The target is an acyl carrier protein from Alphaproteobacteria, a member of the family of small proteins that carry growing fatty acid chains between enzymes.

Target sequence: MNMDTVSERMSRVMAAKMQVAPDRITSSARLDELGATSIDMVETIMALEDEFKVEIPDAAAEKFHTVGDVEAFLSSRERMKRESSETAPGPNLAR

The starting binder is a nanobody, numbered here sequentially along the chain rather than by an antibody scheme.

Starting sequence: QVQLQESGGGLVQAGDSLRLSCTTSGSTLSSYYMGWFRQAPGEEREFGASISSSGRTLYADSVKGRFTISRDNAKNTVYLQMNSLKAEDTAVYYCAAGRRRGLWRLKRVDYWGQGTQVTVSS

Here is the predicted structure of the unmutated complex.
């Protein structure tokens, strides 16, 4: 259904919540230099949780310094979701 | 089940300070985001301040620099120190608790206190 990459989806959410042009949202861009307030940053994390249907623990969010850090976290969680749906144990649990 | 009880409200003069307290029974507060909201007559309930389980604080612009939220987990108590009070601060103040970040959104509040009236006369 949604054919956009993790990066495209993430950037769209960030641009909307931080009110910055999407071309400012590069992997090396620092989150504190994009002009977001502390509330705006937390709102961005909440919107990313909604977009990707994931939980972002406070411990992980505290380590986000660049856009690339956020992208890496989201990409890892998206890969885990695909791998879990492809290899989930099923009827083989019955013996 | 968390039951929140506010105290410390009252009538004060503009420029005064006041300290609100919020205590809980049933559960410890240590794992919750805690916050204070306020509601003036005819207005919607609005965010004032929040404090995370790890102690990180956030404030609405209207109170930043004048109000300080803090927590004492050993006493299961959250405080709101209100300095330089103005007539515009007159409201019912509500303690709030939530399991998730973003406690400035009403839908993120899992438990409300009963409210305590703060009235600031000019």
């Amino acid at each position: 259904m949604n054919m956009d990459t993790v990066s495209e989806r993430m950037s769209r959410v960030m641009a909307a919540k931080m009110q910055v042009a999407p071309d400012r949202i590069t992997s090396s861009a620092r989150l504190d230099e994009l002009g977001a307030t502390s509330i705006d940053m937390v709102e961005t994390i909440m919107a990313l949780e909604d977009e990707f249907k994931v939980e972002i623990p406070d411990a992980a969010a505290e380590k986000f310094h660049t856009v690339g850090d956020v992208e890496a976290f989201l990409s890892s969680r998206e890969r885990m979701k695909r791998e879990s749906s492809e290899t989930a144990p099923g009827p083989n649990l019955a013996r | 089940q968390v039951q929140l009880q506010e105290s410390g409200g009252g009538l004060v003069q503009a420029g005064d300070s006041l300290r609100l307290s919020c205590t809980t029974s049933g559960s410890t507060l240590s794992s919750y985001y805690m916050g204070w909201f306020r509601q003036a007559p005819g207005e919607e309930r609005e965010f004032g301040a929040s404090i995370s389980s790890s102690g990180r604080t956030l404030y609405a612009d209207s109170v930043k620099g004048r109000f300080t939220i803090s927590r004492d987990n050993a006493k299961n108590t959250v405080y709101l120190q209100m300095n330089s009070l103005k007539a515009e601060d007159t409201a019912v103040y509500y303690c709030a608790a939530g399991r998730r970040r973003g406690l400035w959104r009403l839908k993120r509040v899992d438990y409300w206190g009963q409210g305590t009236q703060v009235t600031v006369s000019s």

The site is mostly helical. The target's I39, V42, I45 and M46 form a hydrophobic patch, accompanied by S38 and the acidic E43, E49, D58 and E62. The nanobody starts with Y33 from CDR1, L58 from CDR2, and R101, W104, R105 and R108 from CDR3 against this surface. All structures are computed, and the effect of each swap is inferred from the predicted interface rather than measured.

R101W and W104F, applied together to the starting CDR3, yield a much looser predicted binder. R101 forms salt bridges with the target's E49 and D58 and a hydrogen bond to its I56 backbone, while W104 lies across the patch and hydrogen-bonds to the target's E43. The variant has no reliable placement, perhaps because it gives up both a charge and a donor. The starting sequence remains the working design.

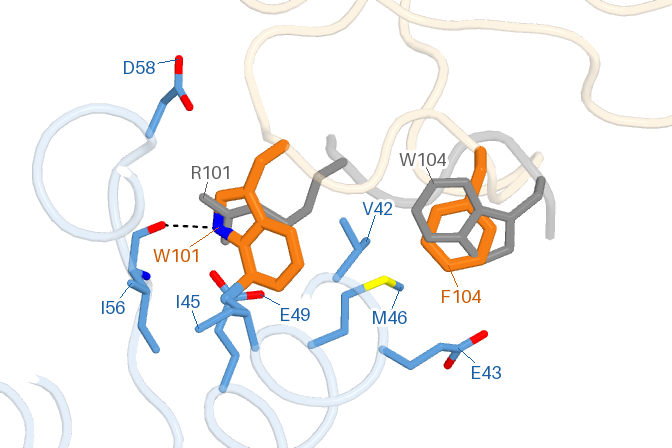
R101W and W104F near the target's E43, E49, I56 and D58, with old side chains gray, new ones orange and target residues blue. Only one of the repeated predictions is pictured each time, with dashes for its possible hydrogen bonds; the text counts only contacts that most of the models share.

With S52W and S54T in CDR2, the modelled interaction is reinforced. S52 has no consistent partner, whereas tryptophan reaches the target's V42 and D58. At position 54, a glancing contact with the target's E62 becomes packing and a hydrogen bond. Both swaps plausibly fill unused space, though their contributions cannot be separated, and both are carried forward.

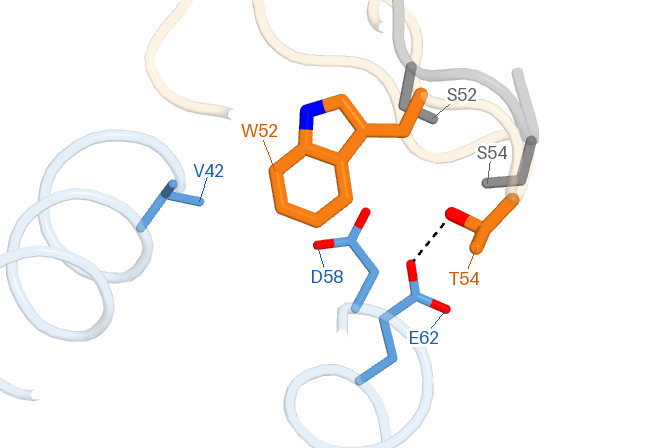
S52W and S54T with the target's V42, D58 and E62.

Grafting R101Y and W104Y onto the working design greatly loosens its predicted grip. The complex no longer settles into a trustworthy arrangement. Tyrosine can donate a hydrogen bond, but it cannot replace the charge that R101 offers the target's E49 and D58, and it may fit the W104 site poorly. Neither swap is kept.

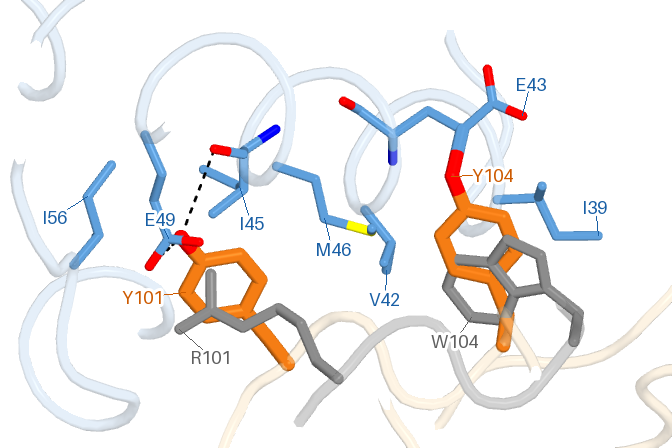
R101Y and W104Y with the target's I39, V42, E43, E49 and I56.

The model suggests that Y33V with L58A leaves affinity far lower than before. Y33 rests against the target's D58 and hydrogen-bonds to it, while the binder's L58 covers the target's S38 and I39. No dependable pose emerges for the variant, but shortening both side chains would be expected to weaken two separate supports. The working design stands.

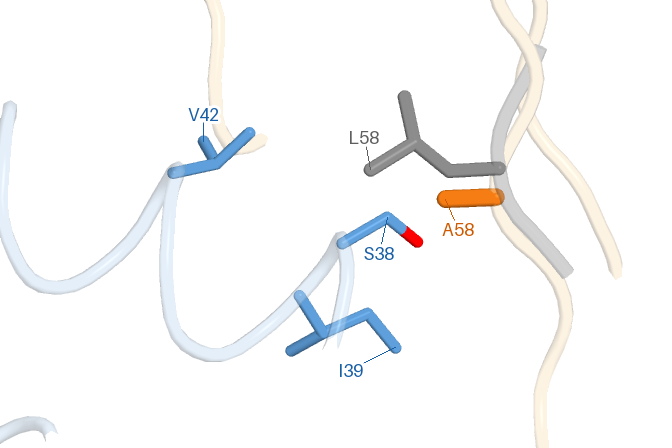
L58A with the target's S38, I39 and V42.

For L58Y with R105F, the computed outcome is negative for binding. Tyrosine retains the leucine's contacts and adds the target's V42. Phenylalanine lies against the target's E43 and M46, but the salt bridge from R105 to E43 is gone. Extra packing apparently does not make up for the charge pair, and the variant is dropped.

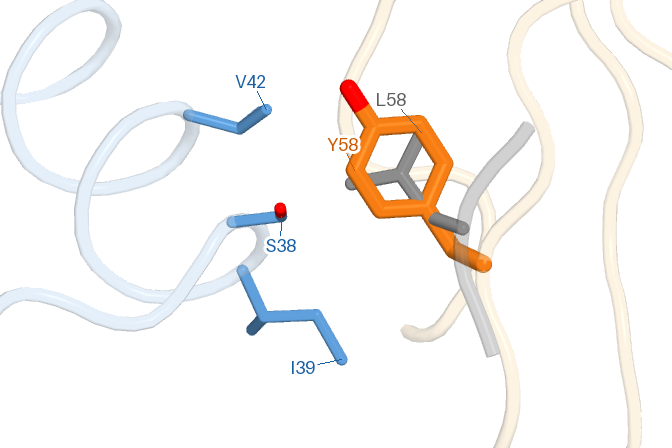
L58Y with the target's S38, I39 and V42.

Y33Q and G102N yield a far weaker binder in the prediction, and are discarded. Glutamine removes the ring that sits on the target's D58, and asparagine adds bulk where the CDR3 glycine only brushes the target's M46. With no credible pose to inspect, either could be responsible.

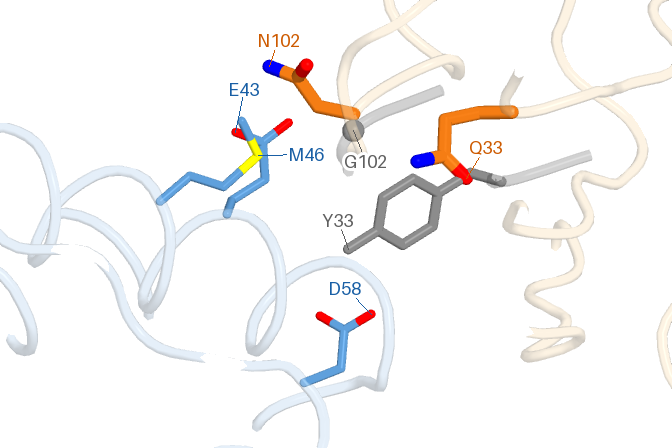
G102N and Y33Q with the target's E43, M46 and D58.

R101K and W104H together strengthen the predicted interaction. Lysine preserves the salt bridges to the target's E49 and D58 and the bond to its I56 backbone, and now packs along I45, M46 and E49 instead of V42 and M46. Histidine retains the tryptophan's contacts with the target's I39, V42 and E43, hydrogen bond included. The same chemistry on smaller side chains seems to fit more comfortably, and the pair joins the working design.

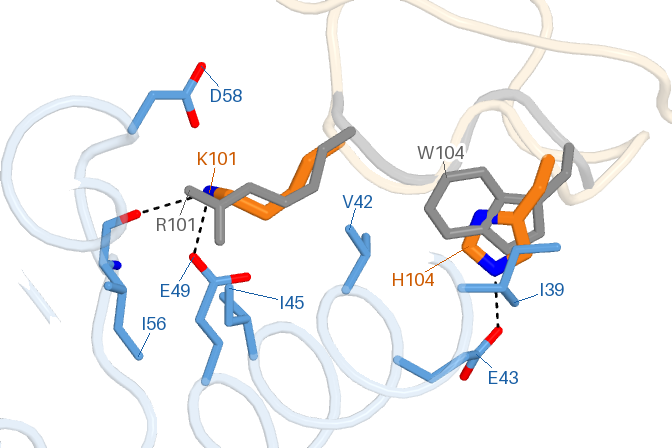
R101K and W104H with the target's I39, V42, E43, I45, E49, I56 and D58.

Introducing R105G alone sharply loosens the modelled grip. Arginine pairs with the target's E43 and leans on M46, whereas glycine makes no lasting contact and may also leave the loop more flexible. R105 evidently earns its place despite lying near the target's similarly charged K17, so it stays.

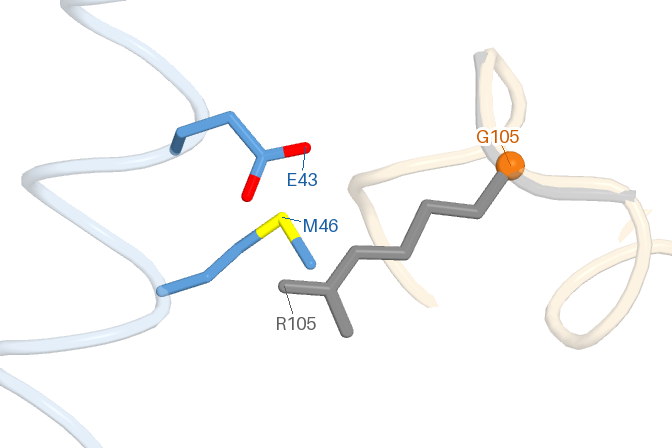
R105G with the target's E43 and M46.

The model puts affinity higher after Y59D in CDR2. The tyrosine only grazes the target's S38 and I39, while aspartate engages S38 with hydrogen bonds through both backbone and side chain. A small acceptor is a sensible partner for a serine at the edge of the patch, and the swap is adopted.

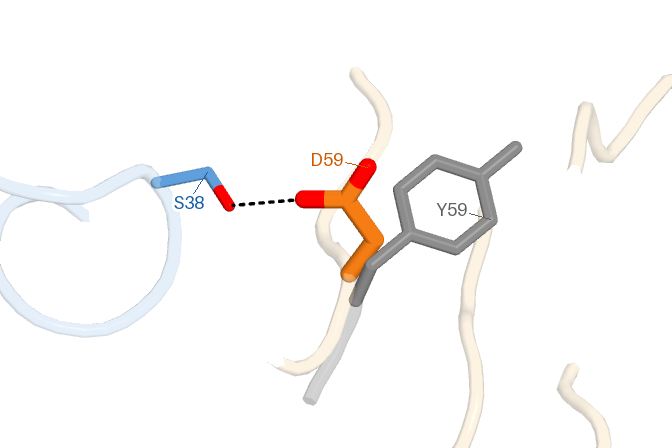
Y59D with the target's S38.

T54V with T57L is computed to be strongly negative for binding. Valine still packs against the target's D58 and E62 but has no hydroxyl to bond to E62, and the binder's K101 also loses its salt bridge to D58. Position 57 hardly reaches the target's S38 with either residue. The lost polar contacts are the likelier explanation, and both threonines stay.

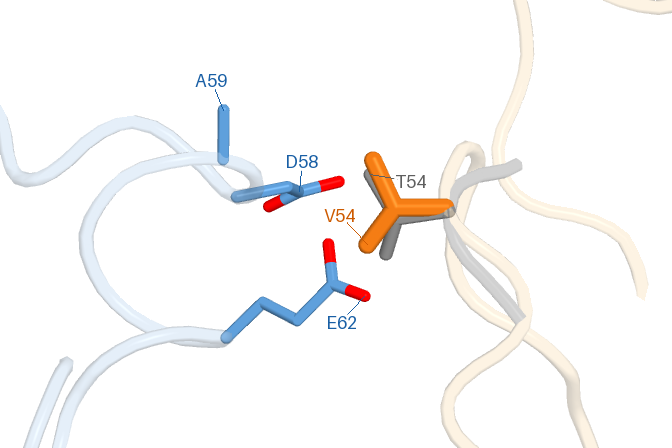
T54V with the target's D58, A59 and E62.

Applying Y33A and R105E gives a much looser predicted binder, with no convincing docked arrangement. Alanine strips away the ring and hydroxyl that meet the target's D58, and glutamate would put a negative charge opposite the target's E43. The working design is unchanged.

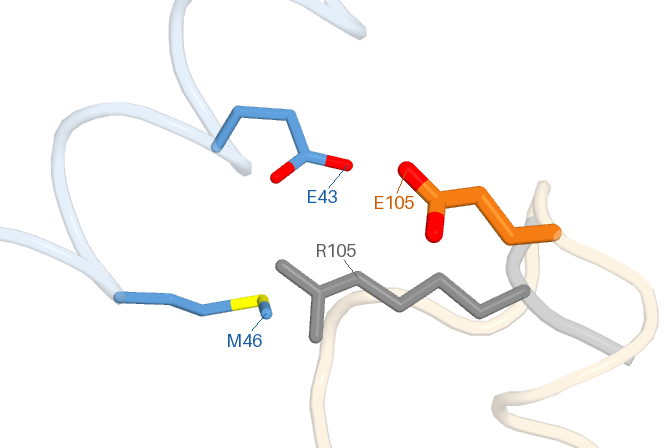
R105E with the target's E43 and M46.

With D59S and R105Q, the modelled interaction is undermined. Serine gives up the hydrogen bonds to the target's S38. Glutamine still bonds to the target's E43, but without the arginine's charge or its packing on M46. Both losses could contribute, and neither swap goes forward.

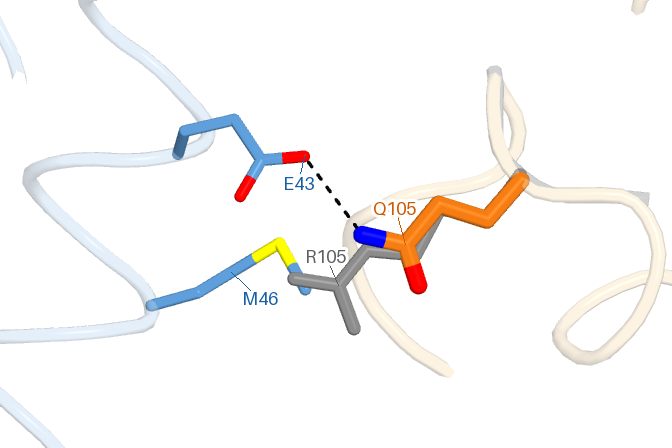
R105Q with the target's E43 and M46.

Grafting L58V and D59Y onto the working design improves its predicted grip. Valine sits on the target's S38 and I39, where leucine was contacting S38 and V42. The restored tyrosine keeps the backbone hydrogen bond to S38, though the side-chain bond goes. This variant differs only by V58 from the design that preceded Y59D, and outperforms it too, so valine earns credit, perhaps for letting the strand seat more closely. Both swaps are kept.

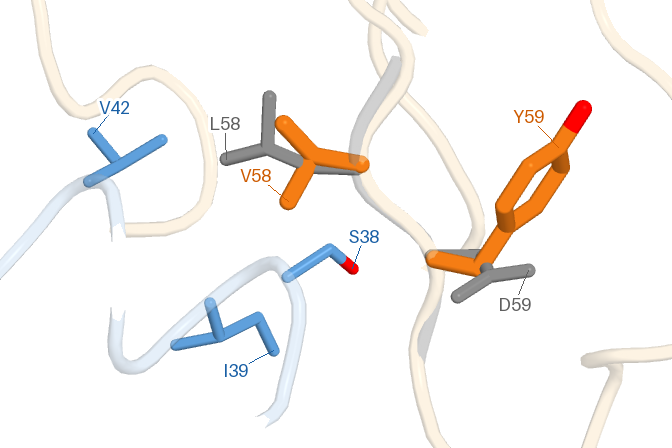
L58V and D59Y with the target's S38, I39 and V42.

According to the model, Y33Q with R108W leaves affinity far lower, so the pair is set aside. The tyrosine's hold on the target's D58 is again removed, and a large ring replaces a CDR3 arginine that now only skims the target's M46. The placement is too uncertain to say which matters more.

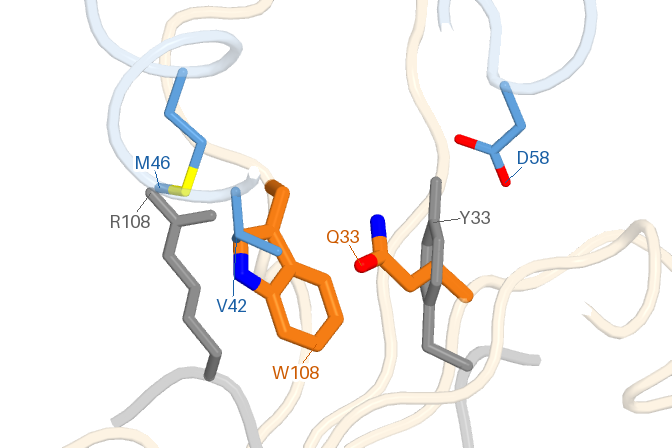
Y33Q and R108W with the target's V42, M46 and D58.

For Y59F with K101Q, the computed outcome is heavily unfavorable. Phenylalanine retains the backbone bond to the target's S38. Glutamine hydrogen-bonds to the target's D58 but loses both salt bridges and the bond to I56, and the binder's W52, T54 and R56 each shed a contact. That points toward the missing charge at position 101, although the swaps are not tested separately. Neither is retained.

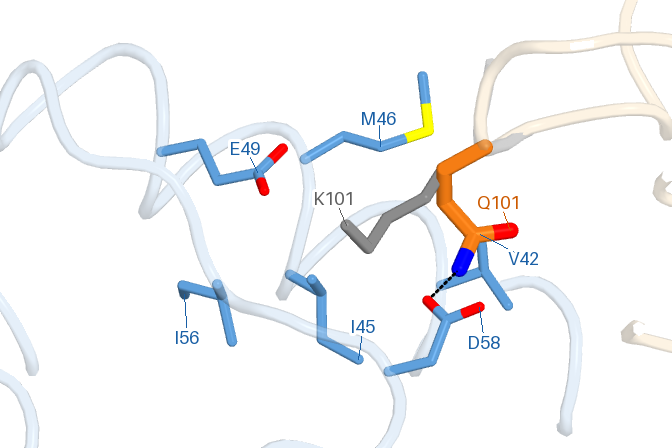
K101Q with the target's V42, I45, M46, E49, I56 and D58.

Y33N and R105M yield a far looser binder in the model. Asparagine scarcely reaches the target's D58. Methionine cannot form the salt bridge to the target's E43 and makes only slight contact with M46, and the binder's R56 stops packing against the target's E62. Relieving the like-charge approach to the target's K17 does not appear to compensate, and the variant is dropped.

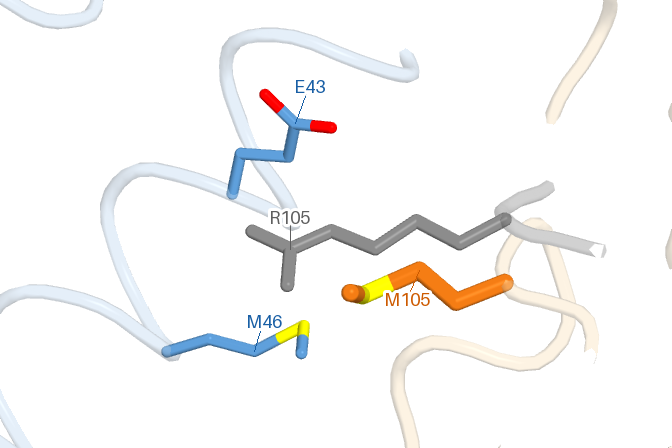
R105M with the target's E43 and M46.

S53M and G102P severely undermine the predicted interaction. The original residues are only marginally in contact, S53 with the target's D58 and G102 with its V42 and M46, and the variant has no reliable pose, so contacts explain little. Methionine may crowd CDR2, or proline may distort CDR3 beside K101. The working design is retained.

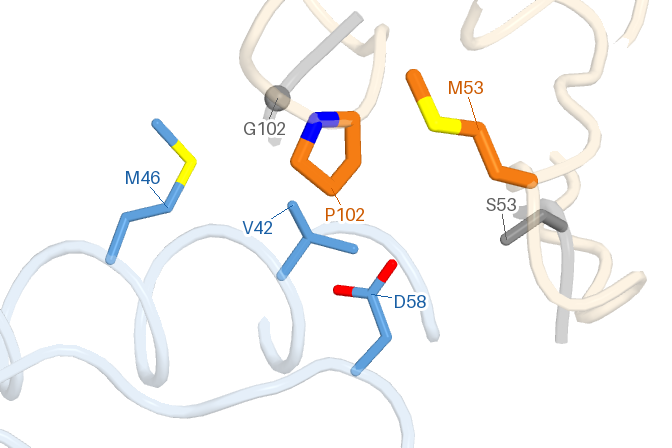
G102P and S53M with the target's V42, M46 and D58.

Adding V58L and R105H greatly loosens the modelled grip. Leucine regains the target's V42, but the neighboring Y59 loses its backbone bond to the target's S38. Histidine hydrogen-bonds to the target's E43 without the arginine's salt bridge or its contact with M46. Both changes plausibly contribute, and neither is kept.

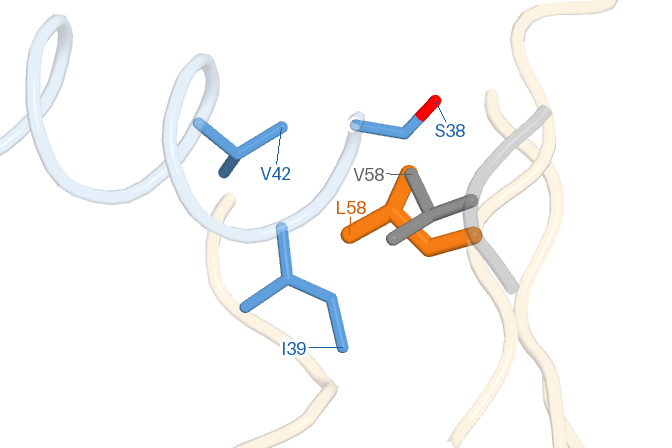
V58L with the target's S38, I39 and V42.

The best design overall carries S52W, S54T, L58V, R101K and W104H. It has a confidently modelled interface and is predicted to bind far better than the start.

Final sequence: QVQLQESGGGLVQAGDSLRLSCTTSGSTLSSYYMGWFRQAPGEEREFGASIWSTGRTVYADSVKGRFTISRDNAKNTVYLQMNSLKAEDTAVYYCAAGRRKGLHRLKRVDYWGQGTQVTVSS

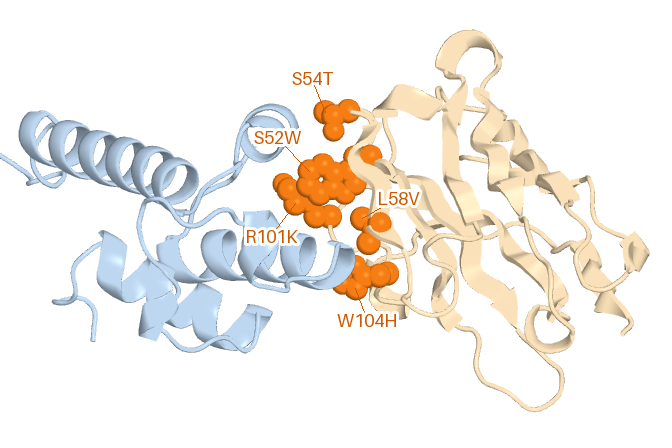
The final complex, with the target pale blue, the binder pale orange and the side chains that differ from the start as orange spheres.

The predictions favor a binder that covers the hydrophobic patch while answering the surrounding acids with positive charges and hydrogen-bond donors. In CDR3, that means lysine at 101 for the target's E49, D58 and I56 backbone, a compact aromatic donor such as histidine at 104 for I39, V42 and E43, and arginine at 105 for E43 and M46. In CDR2, they favor tryptophan at 52 over the target's V42, D58 and A61, threonine at 54 bonding to E62, and valine at 58 against S38 and I39, with the backbone of 59 bonding to S38. The binder's R56 adds a salt bridge to the target's E62, and its framework F47 rests on the target's I39.

The same predictions argue against removing the positive charge at binder positions 101 or 105. They also caution against replacing Y33, which holds the target's D58, or G102, or taking the hydroxyl from T54, although those changes were only made alongside others. Added bulk appears useful where there is room, as at position 52, but not at the price of a salt bridge or hydrogen bond to the target's acids.